Designing a minibinder for a putative acetyltransferase

How do you cover a greasy patch of protein when charged side chains surround it? This site on a putative acetyltransferase from Rhodobacterales offers leucines, a phenylalanine and a proline, set among acids and arginines that are costly to pull out of water. Our binder is a helical protein of 78 residues. The structures and binding effects described here all come from computation, and none has been measured.

Target sequence: MPFRIRAGSPHEPQATALLESSQRLMQDLFTAEENYYLSVEVLCAESVVFLVAEEDERILGCVAMRRMDGYGEIKSLFTLPEARGRGIAAGLVNRLEEIARESGYPLLRLETGDLLHEAHRLYARQGFDLCEPFGDYADTSASIFMEKQLA

Starting binder: RTPEELAERLLSRLRELLEEHYSPEEAAAQVAEFRAILTARIEENGQDAVERFGYWVAYAGVTGQDPYEYIQIWANSQ

Structure prediction before any mutation:
């Protein structure tokens, strides 16, 4: 078992680096109006579950779930480029689903950029379906929205 | 937005990173090297190639490593 998934903090230096990388990717691919980035400060809130995938003290990926009214929102999924193809992202999402079910959430939702085809395929494989924009999200052509019923 | 348009945005971002470490002439040559590789990978794998390159460029900006040496890992990958 090469990697483990654990609770983490956005302030761990390796996690901060992954979050900064995620922010840069969004800035490189999308406009500010298309970008729904969450700051490290917001990700440290008590309402946020933050997970890391770790191997030999290296953090290979991270993900967050923000507690919303009636659903959990998946945010900030990112894996190291050199660690692709190892099931890290799927493992992180699976662990969030377990936590969400244990906490009684009936629904998970996410927004992702339309250019992130691999992320879309990952969520589809995990049983997420396309949905309409939710919360404060604008209906833009640069975003896709997905959800999964847990109950 | 085409894969080619996105590729040029990413290469422009990478040039900015390289110029923090190299002369403009060196950075231009390095970008030309990576453009050729990326172009070939786009022909083979389409949008997925650009998306993957984007992840590498994004992490190159935070890794603390020489960006040329870091992106060479991508360039040498299958």

At the outset, the binder's third helix lies across the target's Leu25, Phe78 and Pro81. Its first helix runs past target Asp28 and Leu29, and its fourth reaches target Glu82. Each candidate is built on, and compared with, the best design so far, called the working design.

1. The interaction made by the Arg1His/Tyr55Asp variant is predicted to lose a great deal of strength against the starting design. Arg1, in the binder's opening loop, normally pairs with target Glu34, while Tyr55 in helix 3 rests on target Leu25, Phe78 and Pro81. The variant has no reliable bound position. A charge on that nonpolar patch is a plausible cause, but either mutation could be responsible.

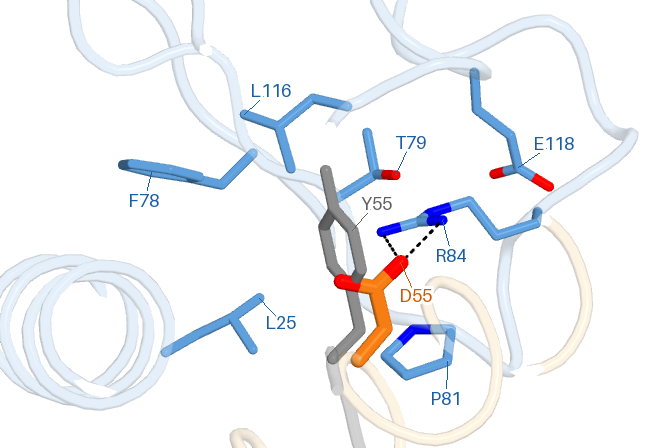
Tyr55Asp near target Leu25, Phe78 and Pro81, with the old side chain gray, the new one orange and target residues blue. The close-ups each come from a single predicted structure, whose polar contacts are dashed; the text counts only contacts that most of the models share.

2. The Gln47Met change seems to help predicted binding. In helix 3, glutamine lies against target His117, and methionine keeps that contact while also reaching target Leu115. A flexible, nonpolar side chain probably suits the leucine's surface better than an amide does. Met47 joins the working design.

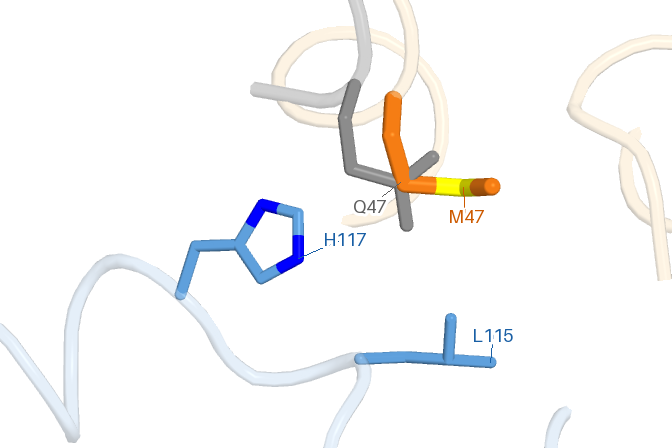
Gln47Met beside target Leu115 and His117.

3. The Arg9Ile variant is expected to bind far less avidly than the working design. From helix 1, arginine donates a hydrogen bond to the backbone of target Asp28. Isoleucine's short hydrocarbon side chain cannot do that, which may be why no dependable complex emerges. Arg9 stays.

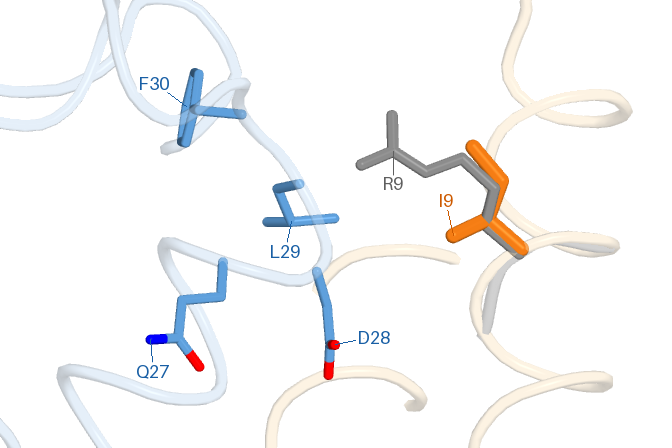
Arg9Ile, overlaid on the earlier design's pose, near target Asp28 and Leu29.

4. On this prediction, Gly61Ser would make binding little different. Either residue at this helix 3 position only grazes target Arg24. The binder shifts and trades contacts: its Asp48 gains a salt bridge to target Arg84, for instance, while its Met47 leaves target Leu115. The gains and losses may cancel, and the working design is unchanged.

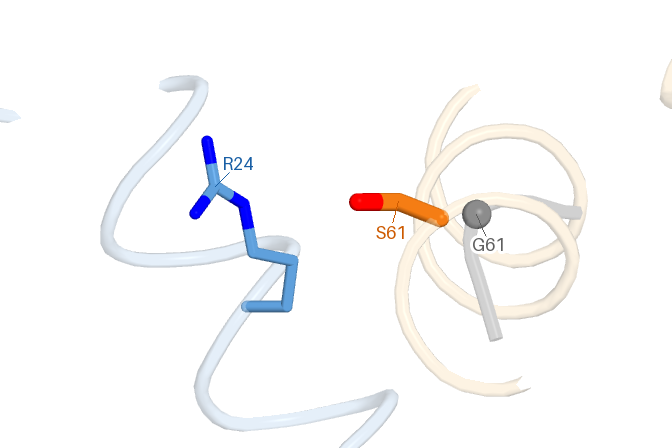
Gly61Ser beside target Arg24, with the old binder overlaid on the new pose.

5. Once Tyr70Leu is made, the binder is expected to grip the target much more loosely. Tyrosine reaches from helix 4 to lie against target Glu82 and hydrogen-bond with it. Leucine makes no lasting contact, presumably because it lacks both the reach and the hydroxyl. Tyr70 is retained.

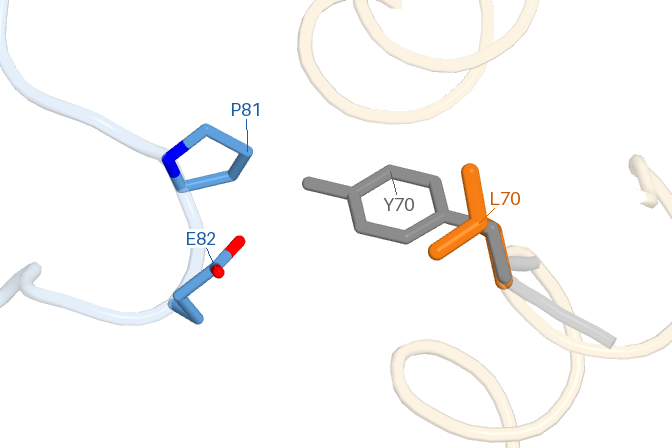
Tyr70Leu near target Pro81 and Glu82.

6. The modelled interaction of the Tyr59His variant gains strength over the working design. Tyrosine in helix 3 sits against target Leu80 and Pro81. Histidine preserves those contacts, settles against target Ser21 and forms a hydrogen bond with it. The smaller, polar ring appears well matched to a spot where nonpolar surface meets a serine. His59 is carried forward.

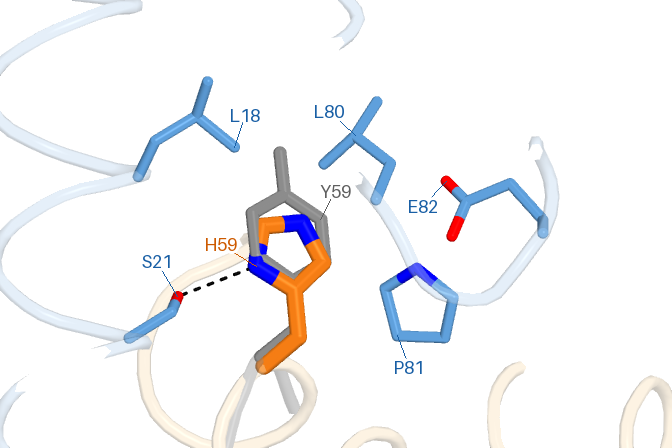
Tyr59His among target Ser21, Leu80 and Pro81.

7. The Arg1Met/Val57Ala change seems to hurt badly in the model. In the working design, Arg1 now forms a salt bridge with target Asp114 and leans on target Leu115, while Val57 in helix 3 just brushes target Asp28. Neither replacement holds a steady contact. The lost charge pair is a natural suspect, although trimming the valine could matter too. Both mutations are dropped.

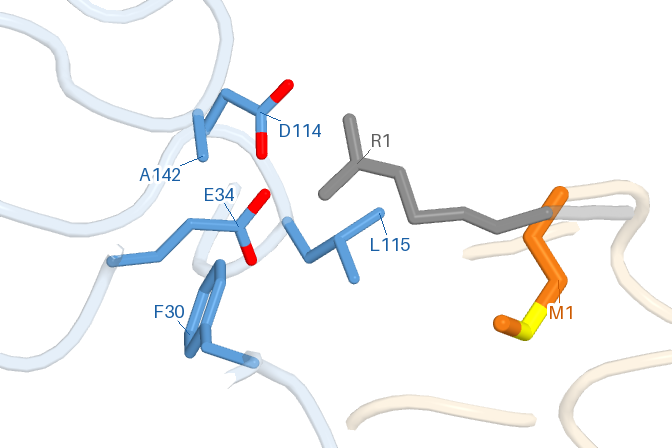
Arg1Met near target Glu34, Asp114 and Leu115.

8. The Arg52Asn/Gly61Ser variant is predicted to bind more avidly than the working design. Arg52 in helix 3 pairs with target Glu118 but also presses against target Arg84, a like charge. Asparagine gives up both attraction and repulsion, only skimming that arginine. Meanwhile, binder Ser61 hydrogen-bonds to target Arg24, and binder Tyr55 gains contact with target Arg84. Serine alone made little difference earlier, which hints that relieving the repulsion helps, but it lacked this hydrogen bond then, so the credit remains uncertain. Both mutations are kept.

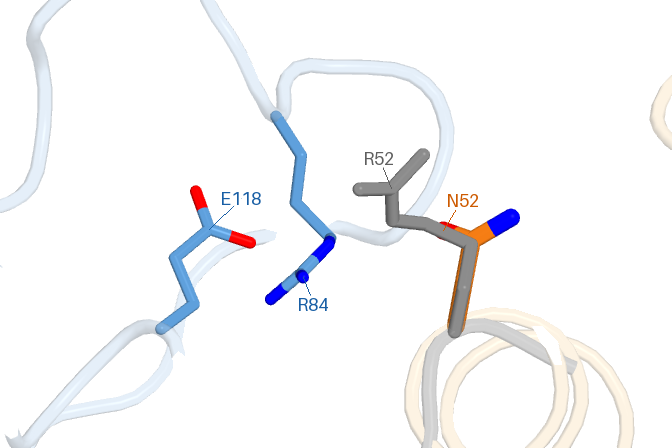
Arg52Asn beside target Arg84 and Glu118.

9. By this prediction, Trp56Ile would make binding far weaker. The broad tryptophan ring in helix 3 covers target Pro81 and Glu82. Isoleucine reaches only the proline, and binder Tyr70 also stops resting against the glutamate, suggesting that these contacts support each other. Trp56 stays.

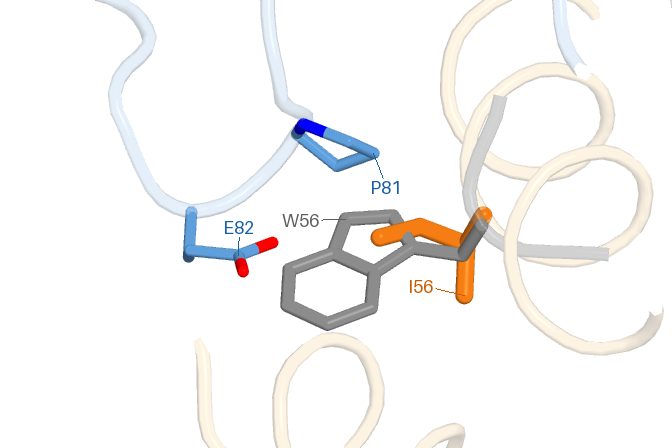
Trp56Ile beside target Pro81 and Glu82.

10. With Val62Leu made, the binder is expected to hold the target more loosely. Valine in helix 3 fits against Ala17, Glu20 and Ser21 on a target helix. Leucine exchanges the alanine contact for one with target Arg24. The compact valine may simply fit this surface better, and it remains in place.

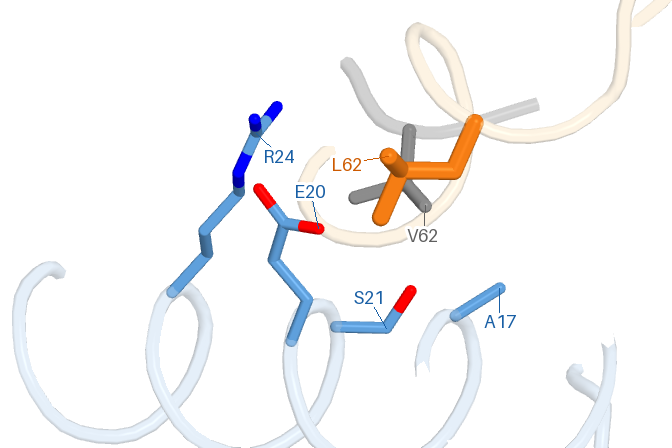
Val62Leu against target Ala17, Glu20, Ser21 and Arg24.

11. The computed interaction of the Trp56Tyr variant roughly keeps the strength of the working design. Like tryptophan, tyrosine spans target Pro81 and Glu82, so another aromatic ring appears able to do the job. Its added hydrogen bond to the proline's backbone brings no clear gain, and the working design keeps Trp56.

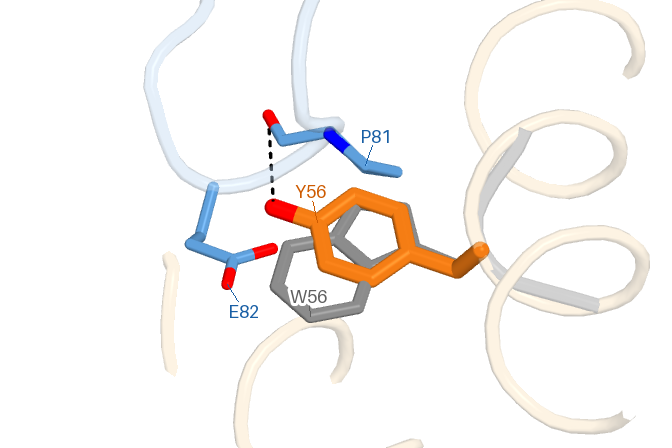
Trp56Tyr beside target Pro81 and Glu82.

12. The Asp48Ile/Ala58Leu change seems to hurt predicted binding severely. In helix 3, Asp48 normally hydrogen-bonds to target His117 and pairs with target Arg121, while Ala58 tucks against target Arg24 and Leu25. The variant cannot be placed on the target with confidence. Lost polar contacts, crowding by the leucine or both could explain this, and neither mutation is kept.

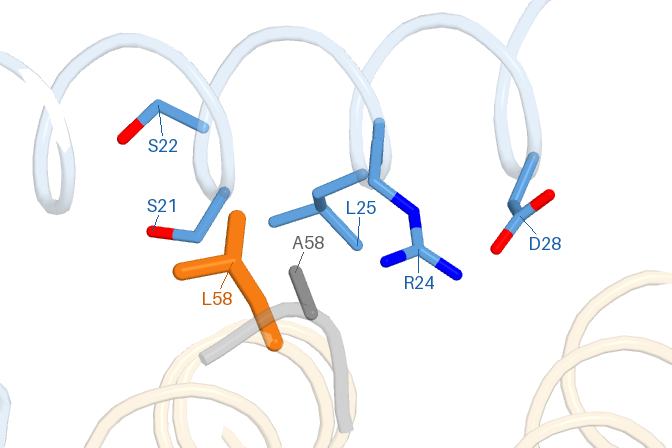
Ala58Leu near target Ser21, Arg24 and Leu25.

13. The Trp56Met variant is predicted to bind much less avidly than the working design. Methionine retains tryptophan's contact with target Pro81 but misses target Glu82, as isoleucine does. A long, greasy chain is apparently no substitute for a flat ring here, and the candidate is set aside.

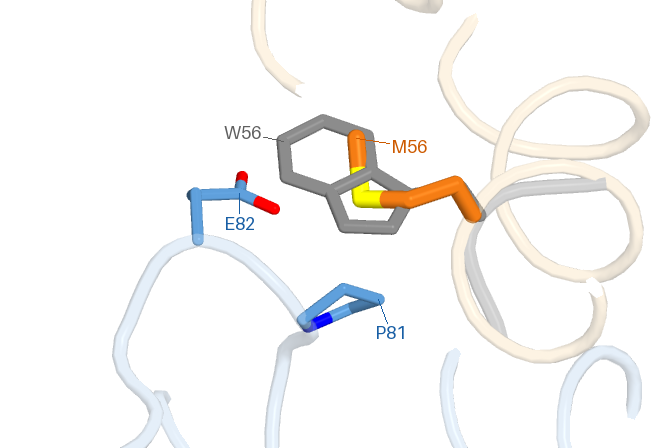
Trp56Met beside target Pro81 and Glu82.

14. As modelled, His59Asn/Val62Trp would make binding far weaker. Asparagine keeps histidine's hydrogen bond to target Ser21 but loses touch with target Leu80. Tryptophan, like leucine before it, loses valine's contact with target Ala17. Poorer packing at either position could be the cause, and both mutations are discarded.

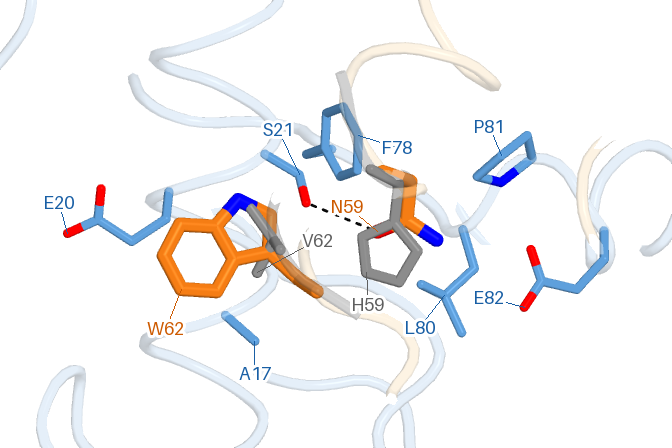
His59Asn/Val62Trp near target Ala17, Glu20, Ser21, Leu80 and Pro81.

15. Once Arg13Phe is made, the binder's predicted grip is far looser. Arginine in helix 1 forms a salt bridge with target Asp28, whereas phenylalanine lies against target Leu25. Other contacts go too, including binder Glu51's hydrogen bond to the backbone of target His117. The new nonpolar contact apparently cannot repay these losses, so Arg13 stays.

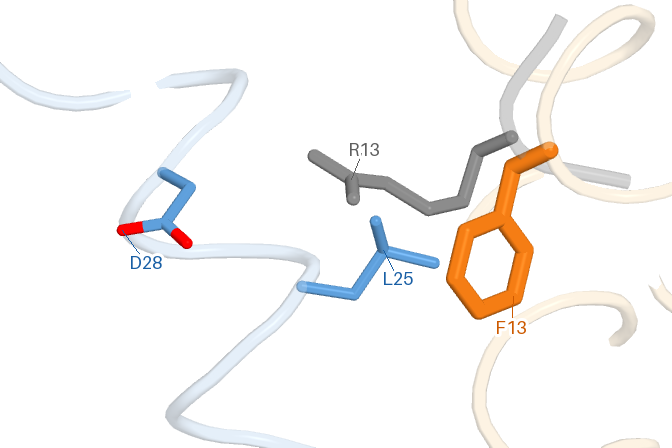
Arg13Phe near target Leu25 and Asp28.

16. The interaction made by the Trp56Val variant is computed to lose much of its strength. Valine touches target Pro81 but gives up tryptophan's contact with target Glu82. Every nonaromatic replacement tried here shares that loss, which supports the idea that spanning both residues matters. Trp56 remains.

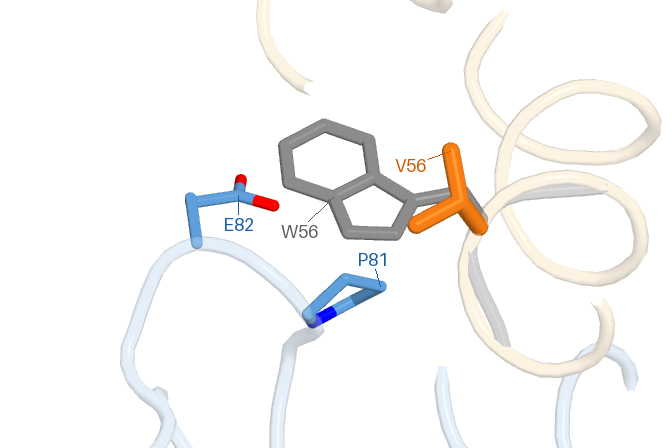
Trp56Val beside target Pro81 and Glu82.

17. The Ser61Tyr change seems to hurt modelled binding. Serine hydrogen-bonds to target Arg24, while tyrosine merely rests against it, and binder Leu6 loses contact with target Leu115. The ring probably carries its hydroxyl too far out to preserve the bond. Ser61 is retained.

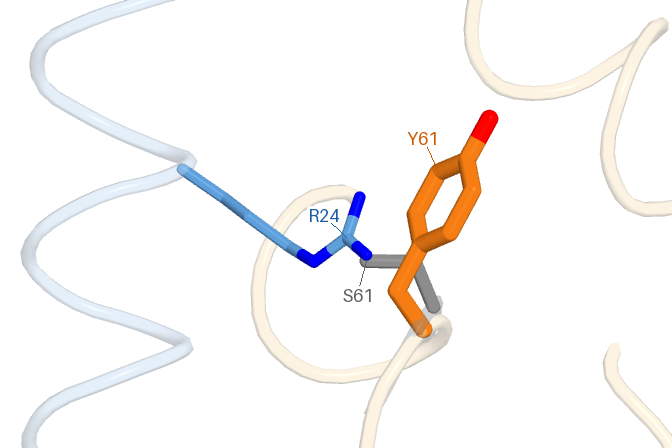
Ser61Tyr beside target Arg24.

The best design overall is candidate 8, which carries Gln47Met/Arg52Asn/Tyr59His/Gly61Ser. It is predicted to bind far better than the starting design, with a confidently modelled interface.

Final binder: RTPEELAERLLSRLRELLEEHYSPEEAAAQVAEFRAILTARIEENGMDAVENFGYWVAHASVTGQDPYEYIQIWANSQ

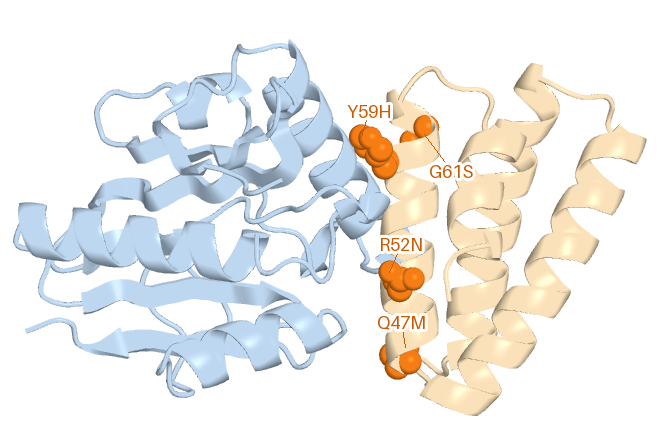
The whole final complex, with the target pale blue, the binder pale orange and side chains that differ from the start shown as orange spheres.

The predictions favor a binder whose third helix supplies most of the packing. That means Tyr55 over target Leu25, Phe78 and Pro81, tryptophan or tyrosine at position 56 across target Pro81 and Glu82, and methionine at 47 reaching target Leu115. Histidine suits position 59, where it combines packing with a hydrogen bond to target Ser21. Small residues suit the face opposite the target's first helix, with serine at 61 and valine at 62.

Around that core, the predictions favor polar partners: binder Arg9 and Arg13 for the backbone and charge of target Asp28, and binder Tyr70 for target Glu82. The best design also has neutral Asn52 beside target Arg84 and keeps Asp48 paired with target Arg121, though these binder positions, like 1, 55 and 58, are tested only in paired mutations. The changes to avoid are nonaromatic side chains at 56, extra bulk at 61 or 62, and hydrophobic replacements that remove the polar contacts at 9, 13 and 70.